User: The target is an AcrR family transcriptional regulator from Leucobacter aridicollis.

Target sequence: MIIAGTIEFGLHGYAGAQTSAIAVRAGVSQPNVYANFASKRELFLACIGELPLVVEELAPGGQLEEQHALLLFQAVAAVREPALSPELGELLRELRSSLGAARFSDALSGAAAILLR

Starting minibinder: SEEEEEEEEDEELARELRDIKEDLEDVEEDYESGRISDEDAARAVLALLFRLLQVVVKIDDDNEELFDILEYLFSDIVQVIQKIRRRRQ

This is the structural model for those sequences.
Amino acid sequence: MIIAGTIEFGLHGYAGAQTSAIAVRAGVSQPNVYANFASKRELFLACIGELPLVVEELAPGGQLEEQHALLLFQAVAAVREPALSPELGELLRELRSSLGAARFSDALSGAAAILLR
Amino acid sequence: SEEEEEEEEDEELARELRDIKEDLEDVEEDYESGRISDEDAARAVLALLFRLLQVVVKIDDDNEELFDILEYLFSDIVQVIQKIRRRRQ
């Protein structure tokens, strides 16, 4: 369900994504999603928490794939959400550091272009 | 001095962020009033995002004040992107 959440949050953002749609994409019931993640907030942070591992596995100079670039974009967009603020800001600073500023910016630019297709 | 050079760089970056915000407000007003098309608004917003991301690569990692401003401006840009997406549907 992390993959399903990554896709849904990337396309719709934190506010726009629905746990029911994530459940459908994952092929599970909505109660099953809540059995594993207490809230949409926790699911969102779990999806973003996988990004450091994804970045670590990239080839030197490698770029994030579309679904991860979209998730990163929506994470930055949600950074001022009160429920996410302390944890999300810390994760994003880690990601900017590990990706480097250039790849971080490339991912955000690419995601925006996809969203505005 | 290094301290004076850093302050001048920060002031230039803060000025660019303000300019981007003003330009975004103009694009949003023009779009909401119908003075520019969806395509022109999308192009303008992407250009503003590119300008913002050029500031991101220049900000020192410990300048929390500029990052706060940048984060608010990014959120404003995303809101305009979402308006464009909704109209296109």

Where is the site?

Reply: It is mostly helical, combining nonpolar target residues such as F73, V76, L108 and L116 with the arginines R80, R93 and R96. Structures and binding outcomes here are all computed, never measured. Each candidate edits the binder and is compared with the template, the best design so far.

User: What does D76Q+Q79E do? Neither helix 3 residue has a steady target contact.

Reply: It is predicted to bind better and becomes the template. The new residues also lack steady contacts, and binder E71 and Y72 lose polar bonds to target R80, so the contacts don't explain the gain.

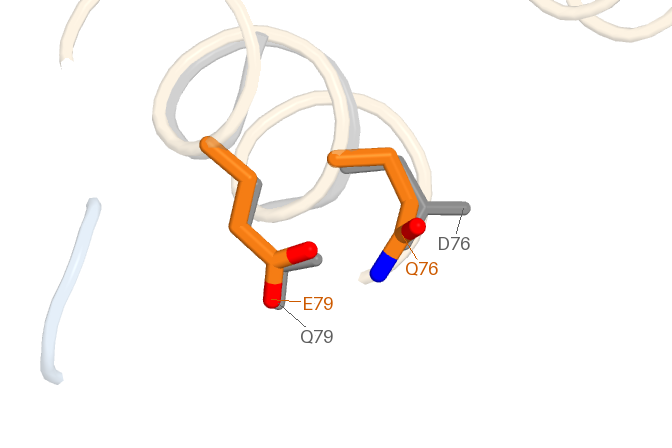
D76Q+Q79E, with old side chains gray and new ones orange; target residues, blue in close-ups, are too distant to appear. The close-ups each come from a single predicted structure, whose polar contacts are dashed; the discussion ignores those that don't recur across predictions.

User: And F74K+R85W? In helix 3, F74 rests against target F73, V76, A77 and L108, while R85 touches target L115 and hydrogen-bonds to the L11 and L115 backbones.

Reply: Predicted affinity falls sharply, and no reliable binding arrangement emerges. A charge in that nonpolar patch is probably costly, though losing R85's bonds may also matter.

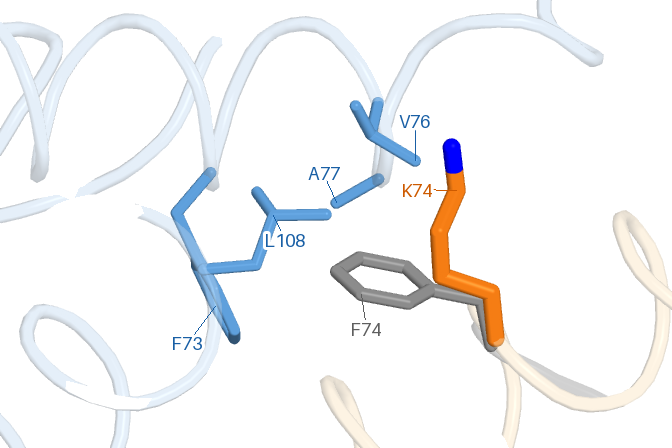
F74K, overlaid on the template's pose, with target F73, V76, A77 and L108.

User: What about L49M+V57D in helix 2? L49 grazes target F73, L108, S109 and A112, and V57 meets A101.

Reply: This is expected to be a much weaker binder. M49 settles against target F73 and A112, while D57 only brushes R96, A101 and S105. Partly burying aspartate may be unfavorable, but neither edit is tested alone.

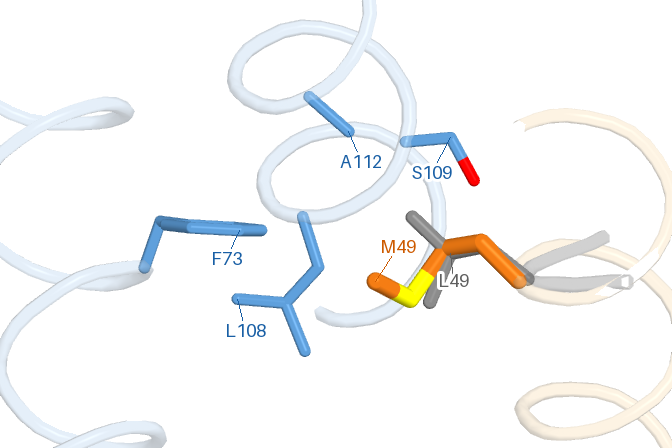
L49M with target F73, L108, S109 and A112.

User: How does F74I+R88T fare? F74 covers the nonpolar patch, and R88 in helix 3 hydrogen-bonds to target L116's backbone.

Reply: It is predicted to bind worse. I74 reaches only target F73 and V76, T88 has no steady partner, and binder V56 and D61 lose bonds to target R96. Both replacements may be too short.

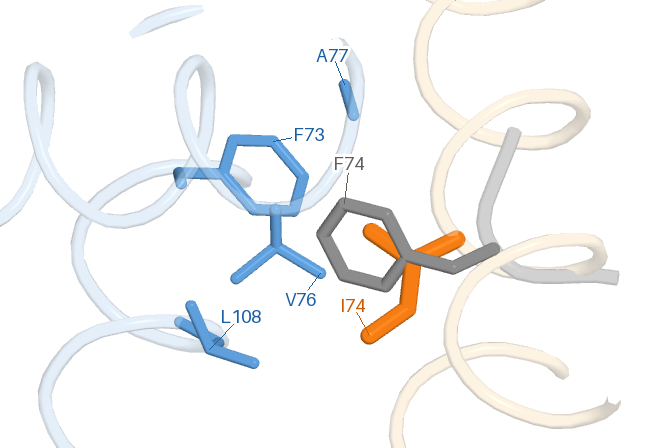
F74I with target F73, V76, A77 and L108.

User: What happens with E71M+Y72E? Both helix 3 residues touch target R80, and E71 also touches V79.

Reply: Predicted affinity rises, making this the template. M71 lies against target V76 and L92, and E72 stays beside R80. The binder shifts, bringing its F50 onto target S109 and A112. Methionine plausibly suits nonpolar neighbors and glutamate the positive arginine, but their contributions can't be separated.

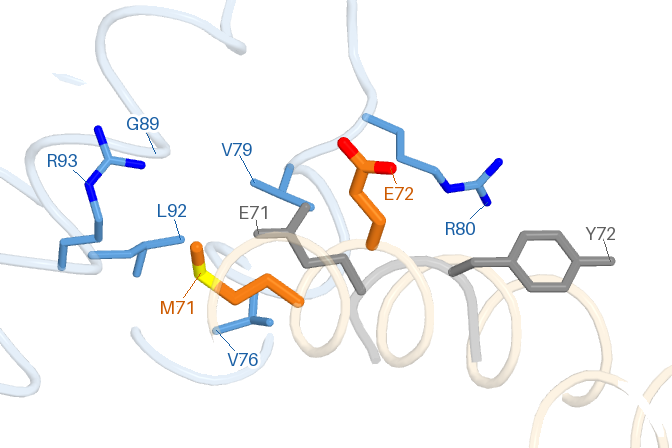
E71M+Y72E with target V76, V79, R80, G89, L92 and R93.

User: Consider I59M+D61Q, in the loop before helix 3. I59 makes a backbone hydrogen bond to target R96, and D61 a salt bridge.

Reply: The pair is expected to reduce affinity greatly. M59 hardly reaches target R96, and Q61 offers it a backbone bond instead of a charge. Binder E64 also loses its bridge to target R93. Weaker charge pairing may contribute.

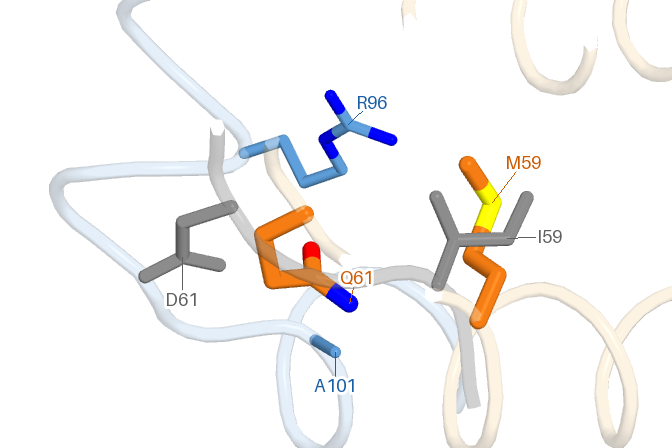
I59M+D61Q with target R96 and A101.

User: And V56S+F67K? V56 in helix 2 touches target S105 and makes a backbone bond to R96. F67 in helix 3 contacts target R93, R96 and F104.

Reply: A weaker binder is expected. S56 only skims target R96 and S105, K67 finds no steady contact, and the binder shifts. An aromatic ring can lie along arginines, whereas lysine is probably repelled; serine's smaller surface may also count.

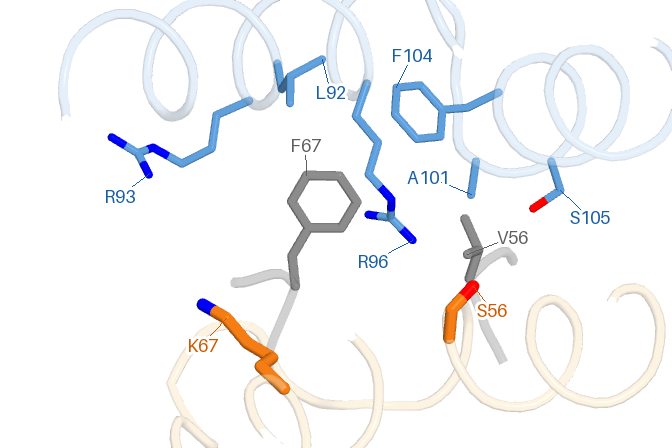
V56S+F67K with target L92, R93, R96, A101, F104 and S105.

User: What of D40K+I59M? D40 in helix 2 has no steady contact, and I59 has its backbone bond to target R96.

Reply: It is predicted to bind far worse. K40 stays clear of the target and M59 keeps the bond, though binder F50 leaves target A112. Both I59M candidates share that loss, casting suspicion on methionine without isolating it.

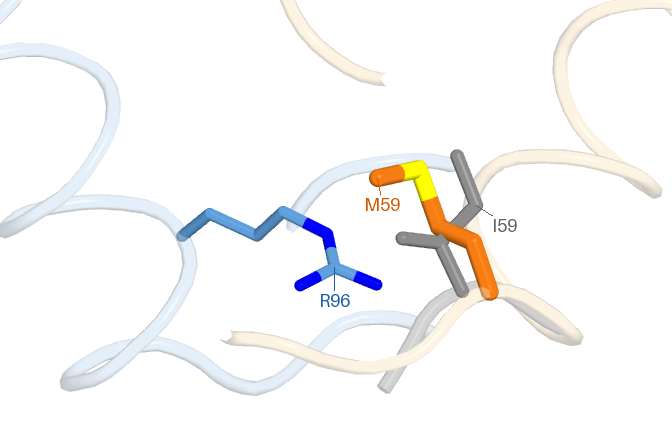
I59M with target R96.

User: How about E28V+S75A? E28 in helix 1 lacks steady contacts, while S75 in helix 3 touches and hydrogen-bonds to target A77 and R80.

Reply: Predicted affinity is about unchanged, so the template stays. V28 makes no steady contact, and A75 retains both neighbors without the bonds. Binder E72 gains a salt bridge to target R80, possibly compensating.

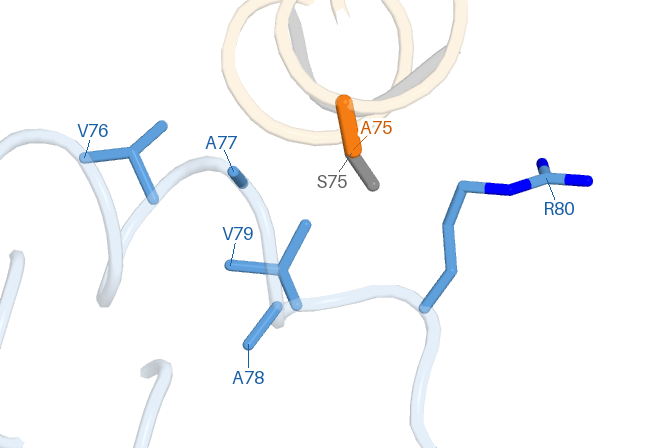
S75A with target V76, A77, A78, V79 and R80.

User: And V57G+E64D? V57 now just grazes target A101, A102 and S105, and E64 in helix 3 forms a salt bridge with R93.

Reply: It is predicted to bind about as well. G57 remains peripheral, and D64 touches target R93 without the bridge. Binder D60 adds a backbone bond to target R96. Neither original side chain seems essential.

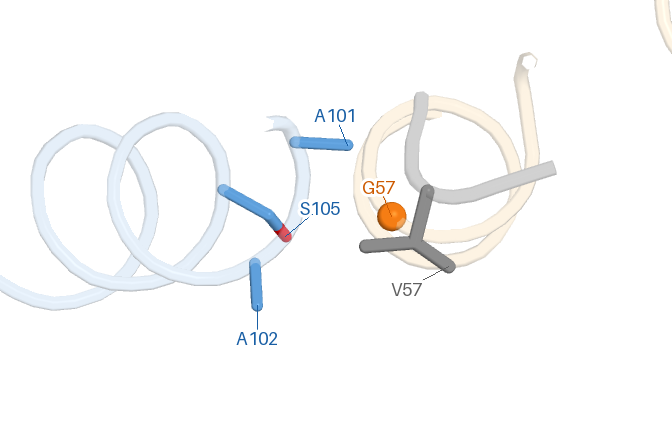
V57G with target A101, A102 and S105.

User: What does E72D+Q82A do? E72 lies against target R80, and Q82 in helix 3 has no steady partner.

Reply: Little change in affinity is expected. A82 stays uninvolved. D72 forms a salt bridge with target R80, but binder S75 and E79 lose their bonds to it, perhaps an even trade.

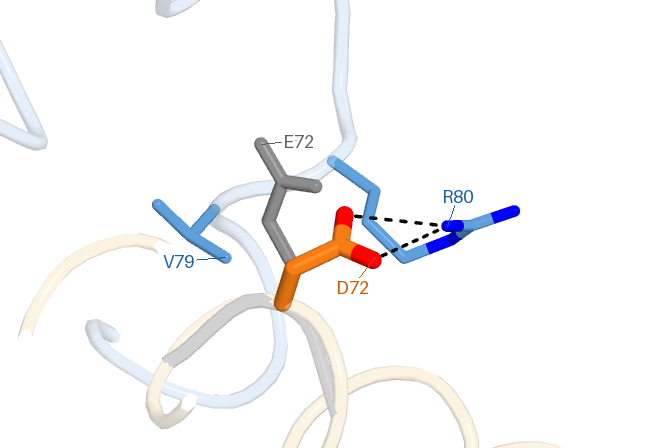
E72D with target V79 and R80.

User: Then F50I+E72D? F50 in helix 2 covers target S109 and A112, and E72 adjoins R80.

Reply: Predicted affinity falls. D72 again bridges to target R80, while I50 has no steady contact. Since E72D is tolerated alongside Q82A, F50I is the likelier cause: isoleucine may not reach these small target residues.

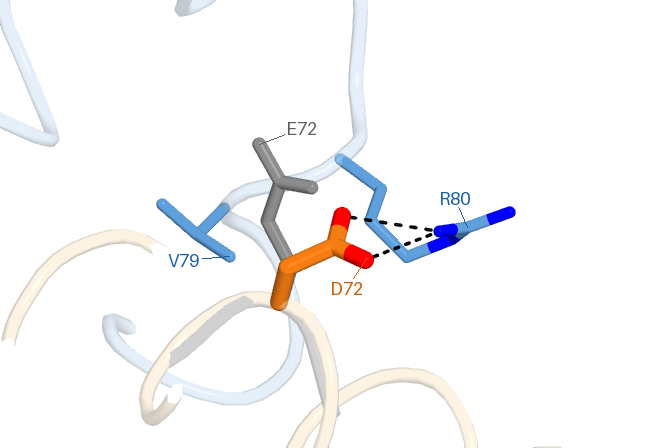
E72D with target V79 and R80.

User: What about E64R+R85K? E64 pairs with target R93. R85 now touches target L116 and hydrogen-bonds to the L116 and R117 backbones.

Reply: An equally strong binder, roughly, is expected. R64 touches target R93 despite their like charges, and K85 bonds to target L115's backbone. The bridge at 64 appears dispensable, and lysine seemingly substitutes as a hydrogen-bond donor.

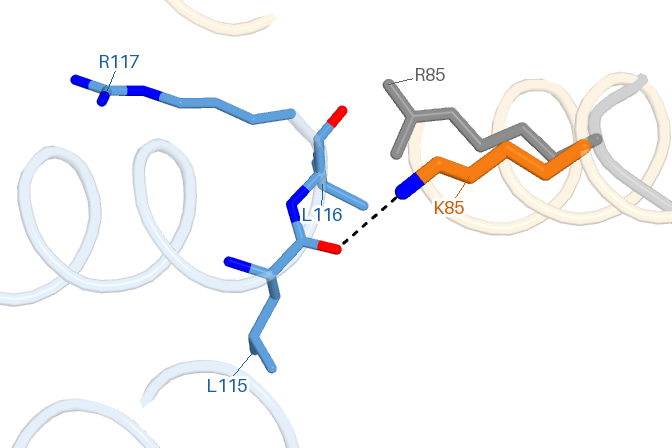
R85K with target L115, L116 and R117.

User: And F67S+F74I? F67 contacts target R93, R96 and F104, and F74 contacts target F73, V76, A77 and L108.

Reply: Predicted affinity drops steeply. S67 hydrogen-bonds to target R96, I74 reaches only V76 and L108, and binder F50 loses its contacts. One new bond probably can't replace the surface of both rings.

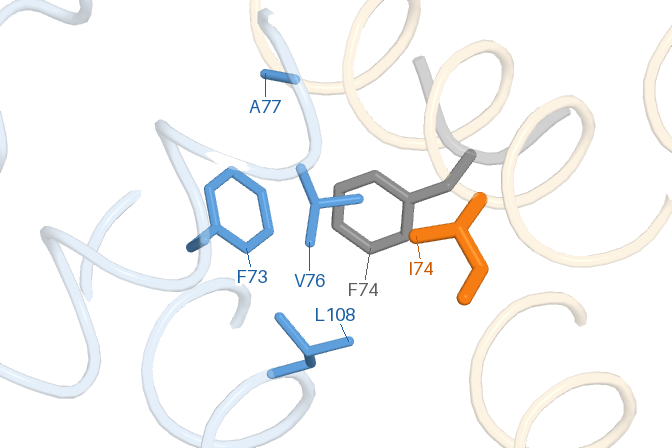
F74I with target F73, V76, A77 and L108.

User: How does L46V+I59L fare? L46 in helix 2 touches target L116, and I59 bonds to R96 through the backbone.

Reply: It is predicted to bind much like the template. V46 only brushes target L116, suggesting that contact matters little. L59 keeps the bond, but so does M59 alongside D40K, so the contacts don't explain the difference.

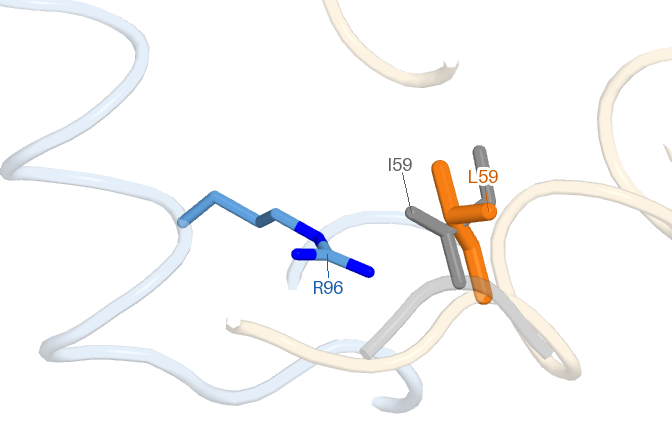
I59L with target R96.

User: What happens with F74S+S75I? F74 fills the patch around target F73, and S75 hydrogen-bonds to target A77 and R80.

Reply: These edits are expected to reduce affinity substantially. S74 scarcely meets target V76, I75 touches V79 instead of its old partners, and the binder shifts. Losing the ring probably hurts, and isoleucine may crowd a spot where alanine fits.

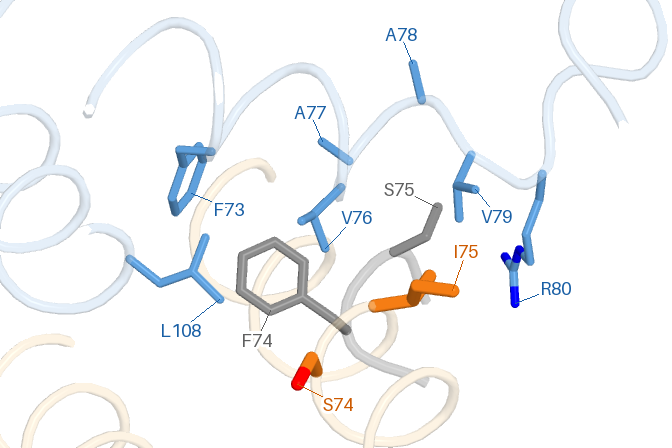
F74S+S75I with target F73, V76, A77, A78, V79, R80 and L108.

User: Which design is best overall?

Reply: The template carrying D76Q+Q79E and E71M+Y72E. It is predicted to bind far better than the start, with a confidently modelled interface.

Its sequence: SEEEEEEEEDEELARELRDIKEDLEDVEEDYESGRISDEDAARAVLALLFRLLQVVVKIDDDNEELFDILMELFSQIVEVIQKIRRRRQ

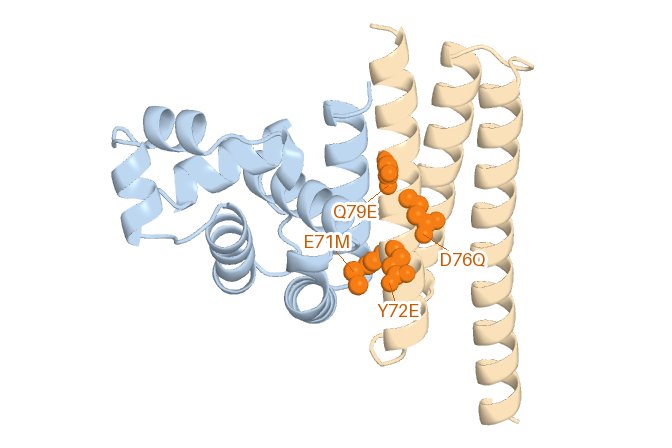
The final complex, with the target pale blue, the binder pale orange and side chains differing from the start as orange spheres.

User: What does this target want from a binder?

Reply: The predictions favor large nonpolar side chains on helices 2 and 3: F74 against target F73, V76, A77 and L108; F67 against target R93, R96 and F104; F50 over target S109 and A112; and M71 beside target V76 and L92.

Around these, they favor acidic residues facing target arginines: D61 near R96, D68 near R93, and E72 and E79 near R80, with aspartate also tolerated at 72. On the binder, serine or alanine suits 75, isoleucine or leucine 59, and arginine or lysine 85, while 64 accepts either charge.

They disfavor replacing those phenylalanines with smaller or charged residues, and, less certainly, aspartate at 57, methionine at 59 or bulk at 75. Because every edit comes paired, each single-position preference remains an inference.